Q: The target is an LpdD-like chaperone-like domain-containing protein from Peptococcaceae.

Target sequence: MAKSSTIQLATGSGRFRISLLLYDTGSGLHGFLVGGDKPHVGGVVLALPRPSLSGHGVGVDCYITPVPGHKDTEVARPLAEKLARVLNQVVVISAGIHLEKLSPDELVQVEEGCDSLAVQALAALRSS

Starting minibinder: NFLEAKERDLDALEEAIKEAEKKGEPPLYIYNDDGKKFEITGGGEAALEIVRQAREFLRALLEAEEEEEEEEQ

A: All structures and binding changes here are computational predictions, not observations.

Q: What comes of swapping the binder's lysine 6 to phenylalanine and alanine 54 to glycine?

A: The candidate is disfavored by the calculation and cannot be placed reliably. Originally, Lys6 in the first helix rests on target Phe32, and Ala54 in the second grazes target Val92. Glycine may loosen its helix, but neither swap is tested alone.

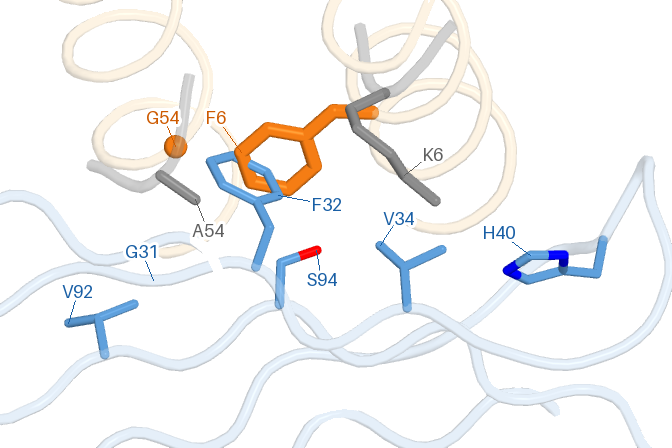
Lysine 6 to phenylalanine and alanine 54 to glycine, overlaid on the earlier pose near target Phe32 and Val92, with old side chains gray, new ones orange and target residues blue. These views use one predicted model apiece and draw its polar contacts as dashes; a bond that most other predictions lack is treated as absent in the text.

Q: And alanine 64 to methionine?

A: It is expected to help greatly, and this becomes the working design. Ala64, in the second helix, has no steady partner, whereas methionine reaches target Ser4 and Thr25. Its long, flexible side chain probably covers surface that alanine leaves bare.

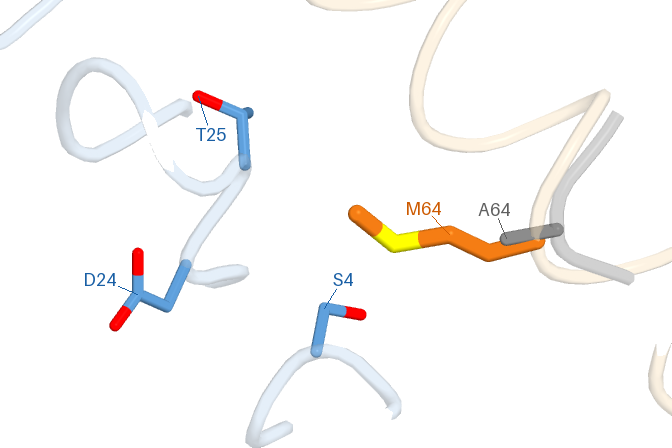
Alanine 64 to methionine, beside target Ser4 and Thr25.

Q: What about leucine 3 to phenylalanine, tyrosine 29 to asparagine, alanine 54 to lysine and glutamate 68 to leucine?

A: The predicted effect is strongly negative, with no dependable pose. Beforehand, Tyr29 in the first strand pairs its backbone with target Ile64 and lies against Pro66, while binder Leu3 and Ala54 meet target Phe32 and Val44. Losing the tyrosine ring or burying a lysine could be responsible.

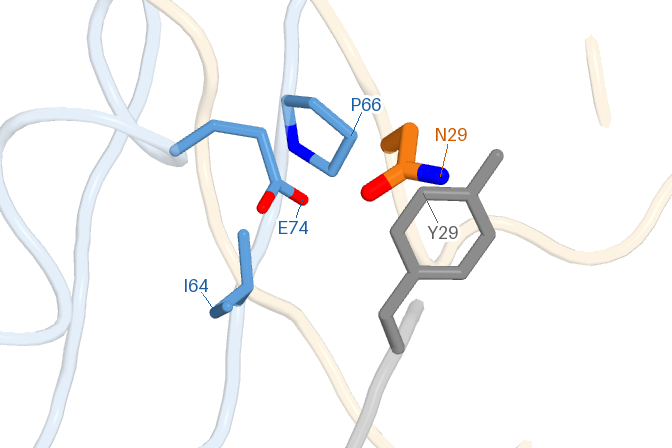
Tyrosine 29 to asparagine, overlaid near target Ile64 and Pro66.

Q: Phenylalanine 2 to histidine, with aspartate 33 to arginine?

A: That is far inferior by the score, and its placement is uncertain. Phe2 had hydrophobic partners in target Leu21, Phe32 and Val34, and the loop residue Asp33 had a salt bridge to target Arg50. Histidine is more polar and arginine reverses the charge, so either may be costly.

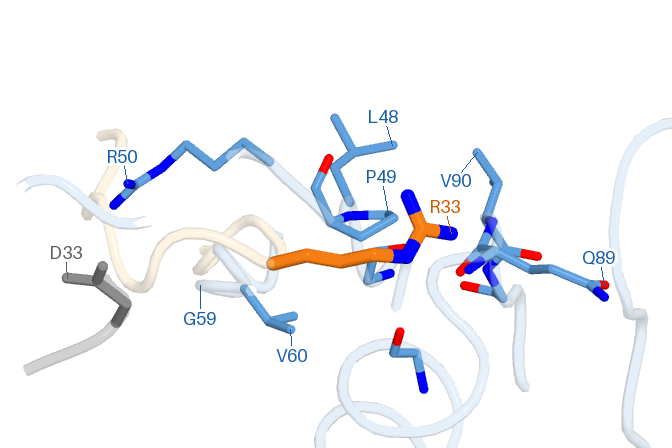
Aspartate 33 to arginine, overlaid near target Arg50 and Val60.

Q: How does lysine 6 to isoleucine fare?

A: It is expected to hurt. Isoleucine keeps target Phe32 and adds His40 and Val41, but contacts elsewhere rearrange, with binder Leu13 leaving target Val44. Those changes may outweigh the local gain.

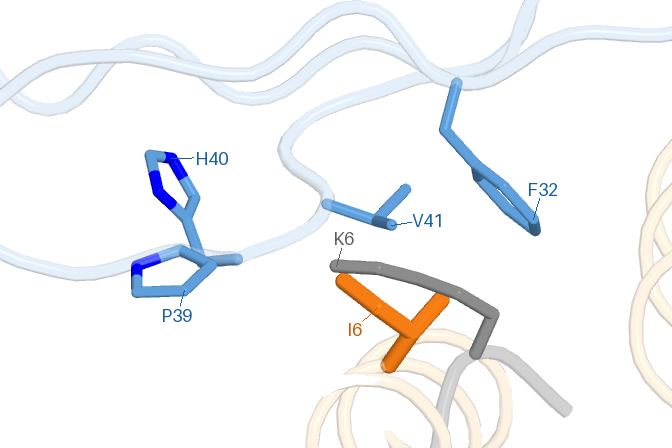
Lysine 6 to isoleucine, with target Phe32, His40 and Val41.

Q: What of alanine 5 to glutamate, arginine 8 to glutamate, asparagine 32 to arginine and phenylalanine 57 to alanine?

A: The set is favored by the calculation and carried forward. Neither glutamate has a steady contact, while Arg32 reaches target Leu53. In the second helix, Ala57 keeps only target His30 from phenylalanine's broad footprint, and binder Ala60 and Met64 gain target Tyr23. A smaller residue may let the helix settle, though the credit cannot be divided.

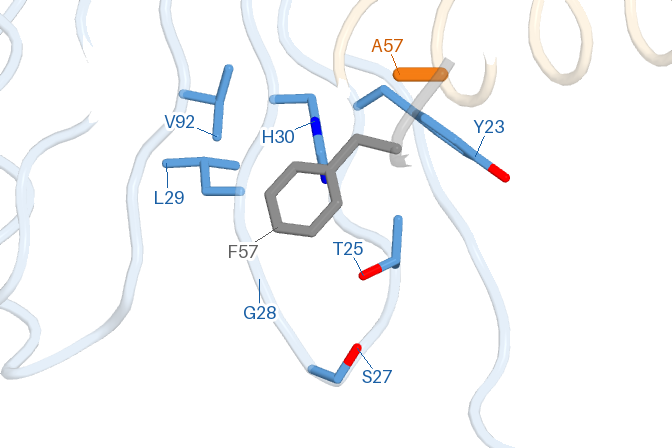
Phenylalanine 57 to alanine, near target Tyr23, Thr25 and His30.

Q: Valine 51 to methionine and alanine 54 to valine?

A: The predicted effect is negative. Both second-helix positions go from glancing contact to real packing, Met51 on target Val44 and Val54 on target Phe32, so the contacts do not explain the setback.

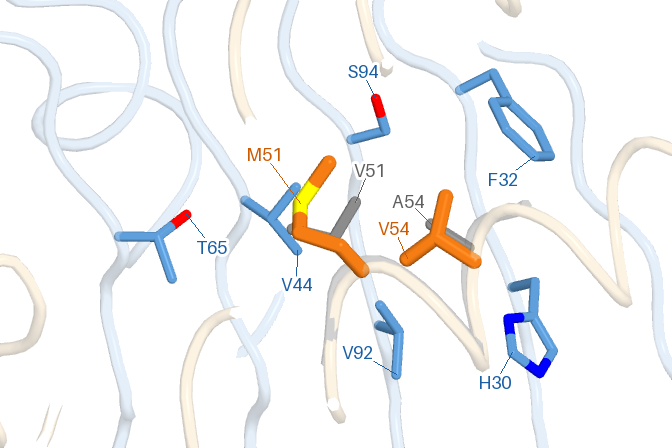
Valine 51 to methionine and alanine 54 to valine, by target Val44 and Phe32.

Q: What does isoleucine 17 to lysine do?

A: It is strongly disfavored by the calculation, and no trustworthy pose emerges. Ile17, in the first helix, sits against target Thr65. A charge is presumably hard to accommodate there, either at the interface or within the binder's own fold.

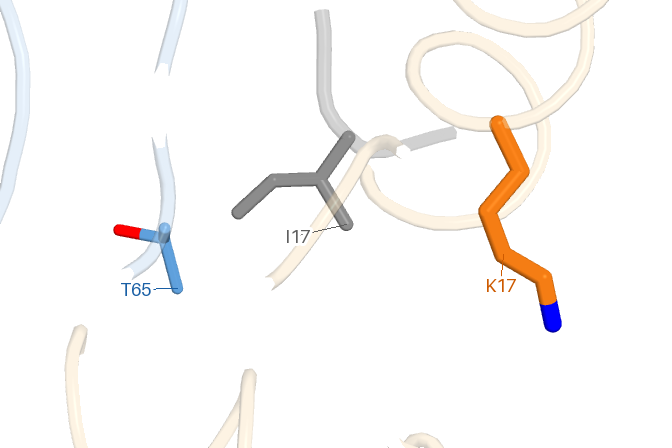
Isoleucine 17 to lysine, overlaid near target Thr65.

Q: How about lysine 6 to isoleucine, alanine 20 to leucine and glutamine 53 to serine?

A: This candidate is superior by the score and becomes the working design. Ile6 lies on target Phe32 and Val41, Leu20 brushes target Pro66, and Ser53 hydrogen-bonds to target His30, which glutamine only skimmed. Since Ile6 alone was unfavorable earlier, its companions or the changed background probably make the difference.

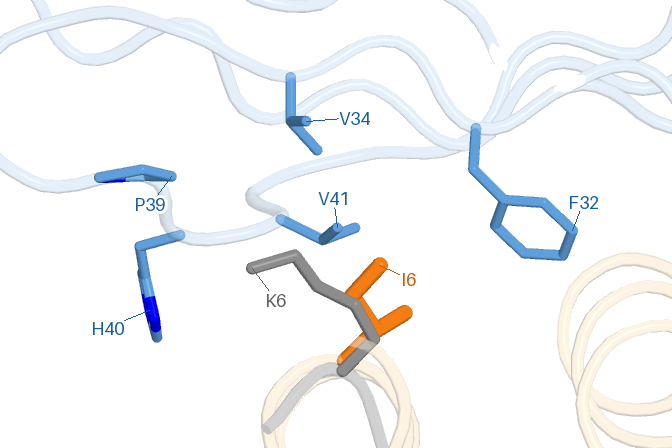
Lysine 6 to isoleucine, among target Phe32, Val34 and Val41.

Q: Aspartate 33 to arginine, aspartate 34 to glutamine and leucine 58 to histidine?

A: Together they are expected to hurt badly. Arg33 trades the salt bridge to target Arg50 and backbone pairing with Val60 for contact with target Leu53. Gln34 has no steady partner, and His58 stays on target Phe32. Both candidates carrying Arg33 fare poorly, which suggests this loop needs its acid.

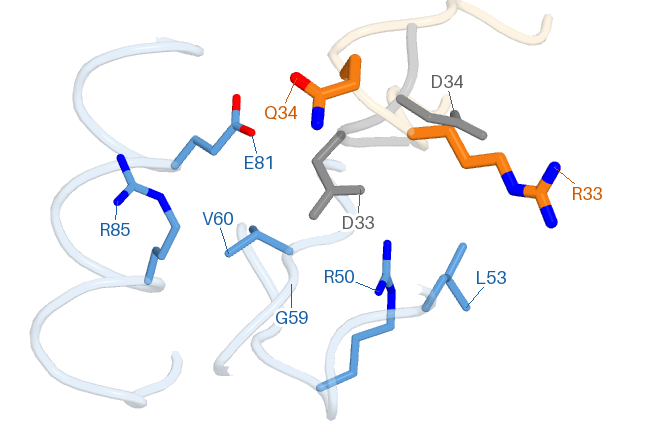
Aspartate 33 to arginine and aspartate 34 to glutamine, near target Arg50, Leu53 and Val60.

Q: And leucine 20 to phenylalanine with alanine 57 to leucine?

A: The pair is far inferior by the score. Phe20 settles on target Pro66 and Pro68, and Leu57 adds target Thr25, but binder Ala60 loses target Tyr23. Bulk at 57 may prop the helix away, although Phe20 could also be at fault.

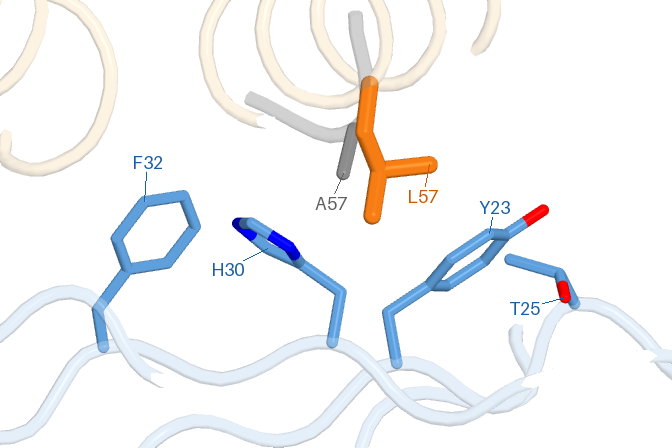
Alanine 57 to leucine, beside target Tyr23, Thr25 and His30.

Q: What about isoleucine 50 to methionine, leucine 58 to methionine and leucine 61 to alanine?

A: The predicted effect is sharply negative. Along the second helix, Met50 spreads beyond target Val44 and Leu46, Met58 keeps target Phe32, and Ala61 loses that ring. The first helix also sheds contacts with target His40 and Val41. Branched side chains may fit this hydrophobic surface better.

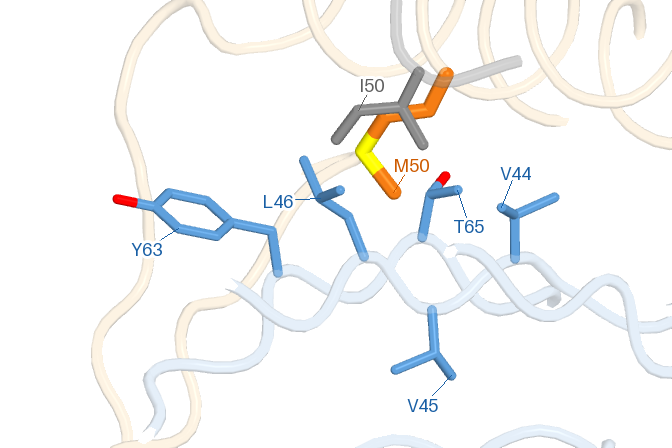
Isoleucine 50 to methionine, with target Val44, Leu46 and Tyr63.

Q: Aspartate 9 to alanine and isoleucine 30 to tryptophan?

A: These are expected to help, and both join the working design. In the first strand, Trp30 retains target Tyr63 and adds a hydrogen bond to target Asp61, which isoleucine's side chain cannot offer. Ala9 gives up hydrogen bonds to target His40 and Val41 and meets Phe32. The pose also shifts, so the cause is hard to assign.

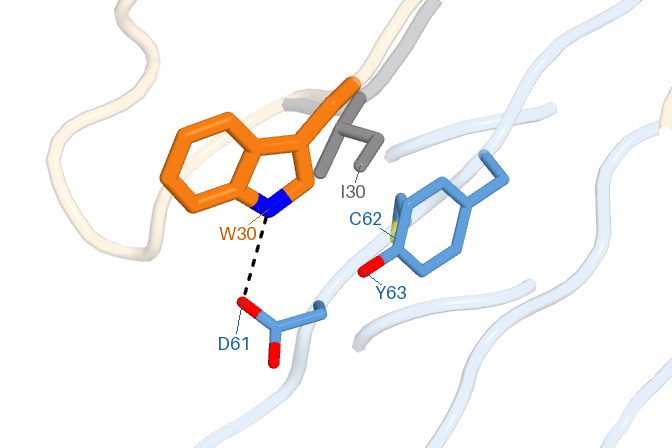
Isoleucine 30 to tryptophan, beside target Asp61 and Tyr63.

Q: How do phenylalanine 2 to methionine and leucine 3 to tryptophan compare?

A: They are heavily disfavored by the calculation. At the start of the first helix, Phe2 covers target Thr6, Gln8 and Leu21, while methionine keeps only Gln8. Position 3 has no steady contact either way, so the lost phenyl ring is the likelier cause.

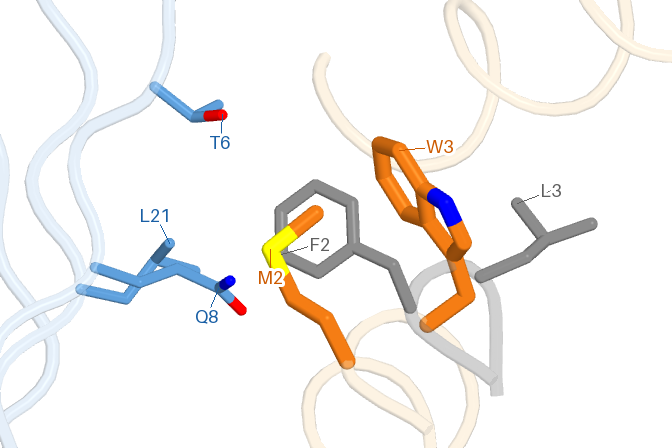
Phenylalanine 2 to methionine and leucine 3 to tryptophan, near target Thr6, Gln8 and Leu21.

Q: Alanine 16 to leucine, glutamate 49 to alanine and alanine 60 to valine?

A: By the score, this is much inferior. Leu16 keeps target Val41 and adds Gly43, position 49 remains without a steady partner, and Val60 loses alanine's contact with target Thr25. The original alanines may occupy spaces too tight for more.

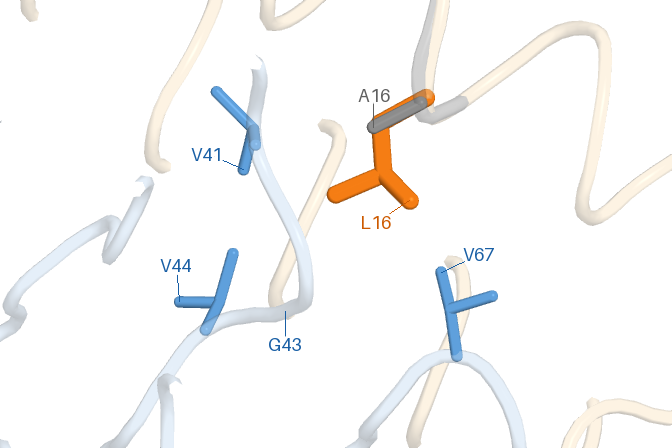
Alanine 16 to leucine, by target Val41 and Gly43.

Q: What of leucine 3 to tryptophan, isoleucine 17 to valine and tryptophan 30 to isoleucine?

A: The predicted effect is negative. Trp3 only grazes target Lys3, and position 17 now lacks a steady contact with either residue. Ile30 touches target Asp61 and Tyr63 without the hydrogen bond, consistent with that bond being useful.

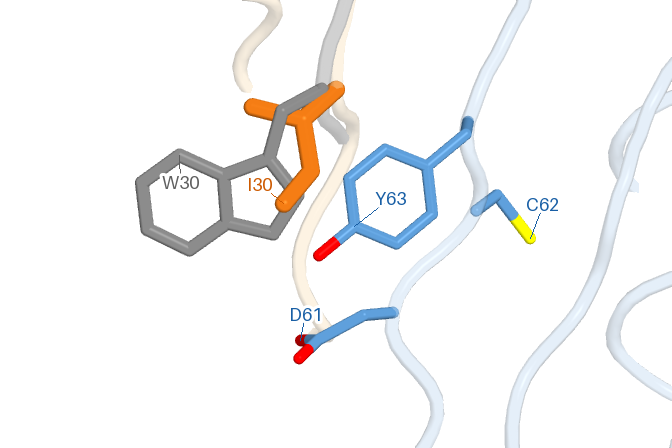
Tryptophan 30 to isoleucine, with target Asp61 and Tyr63.

Q: Leucine 28 to isoleucine and alanine 57 to asparagine?

A: They are expected to hurt considerably. Ile28 gains packing on target Tyr63, and Asn57 hydrogen-bonds to target Thr25 and Ser27. However, binder Pro27 loses target Thr65 and Pro66, and binder Leu20 loses target Val67. The new bonds may not repay those losses.

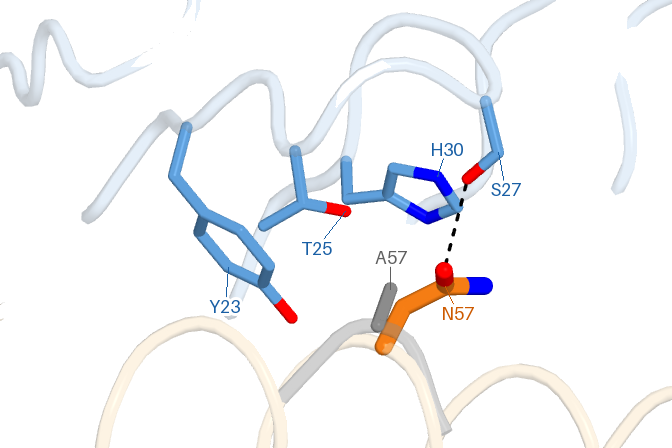
Alanine 57 to asparagine, near target Thr25, Ser27 and His30.

Q: And leucine 13 to tryptophan with tyrosine 31 to glutamine?

A: The calculation strongly disfavors them. Trp13 extends from target Val41 toward Thr65 and Val67, and the pose moves. Gln31 keeps backbone pairing with target Cys62, but hydrogen-bonds to target Arg77 in place of Glu74. Crowding under the first helix or loss of the strand's ring could explain it.

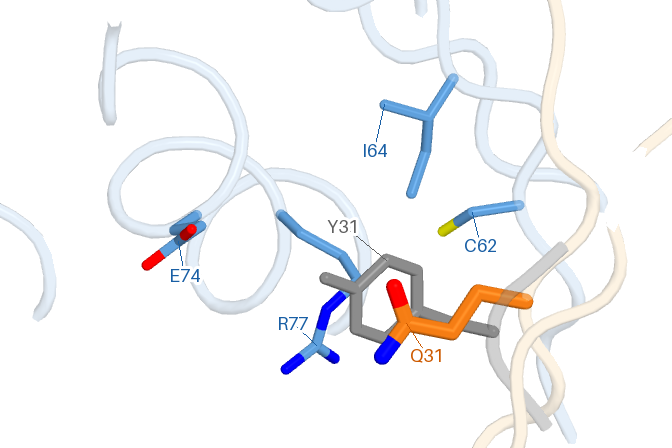
Tyrosine 31 to glutamine, among target Ile64, Glu74 and Arg77.

Q: What about alanine 9 to isoleucine and tryptophan 30 to leucine?

A: The predicted effect is about neutral, so the working design stays. Ile9 adds target Val34 to Phe32, while Leu30 lies against target Asp61 and Tyr63 without hydrogen bonding. A gain and a loss may cancel.

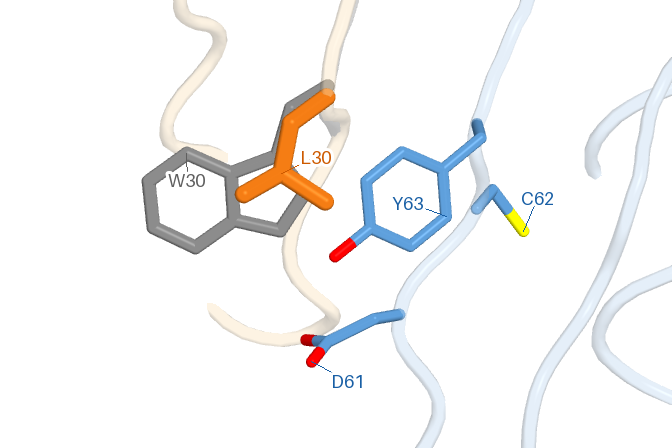
Tryptophan 30 to leucine, beside target Asp61 and Tyr63.

Q: Which design is best overall?

A: The best is this one: NFLEEIEEALDALEEAIKELEKKGEPPLYWYRDDGKKFEITGGGEAALEIVRSAREALRALLEMEEEEEEEEQ

It is far superior to the start by the score, and its interface is confidently predicted. It carries Glu5, Ile6, Glu8, Ala9, Leu20, Trp30, Arg32, Ser53, Ala57 and Met64.

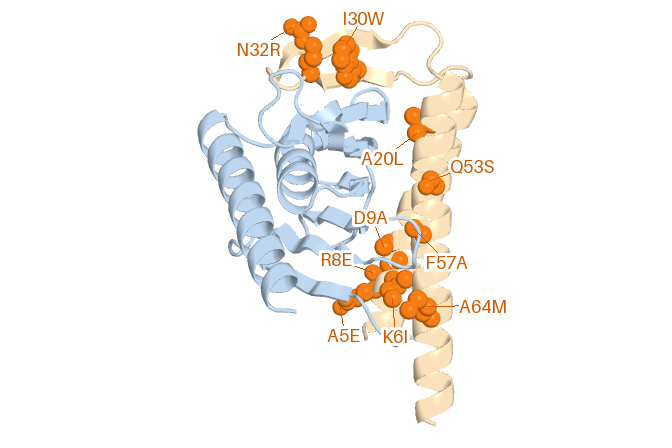
The whole final complex, with the target pale blue, the binder pale orange and side chains that differ from the start as orange spheres.

Q: What does this target want from a binder?

A: The predictions favor a strand that pairs with target Cys62 and Ile64 and carries aromatic side chains: Tyr29 on target Pro66, Trp30 by target Asp61 and Tyr63, and Tyr31 toward target Glu74. Leucine at 30 appears tolerable alongside Ile9. In the adjoining loop, they favor an acid at 33 facing target Arg50.

On the binder's helices, they favor a phenyl ring at 2, branched hydrophobic residues at 13, 17, 50, 58 and 61, and small ones at 16, 54, 57 and 60. Methionine at 64, reaching target Thr25, is the only gain traced to a single swap; most other preferences are inferred from combinations.

They disfavor positive charge at 17 or 33 and extra bulk where the helices already lie close to the target, since added contact there often comes with weaker predicted binding.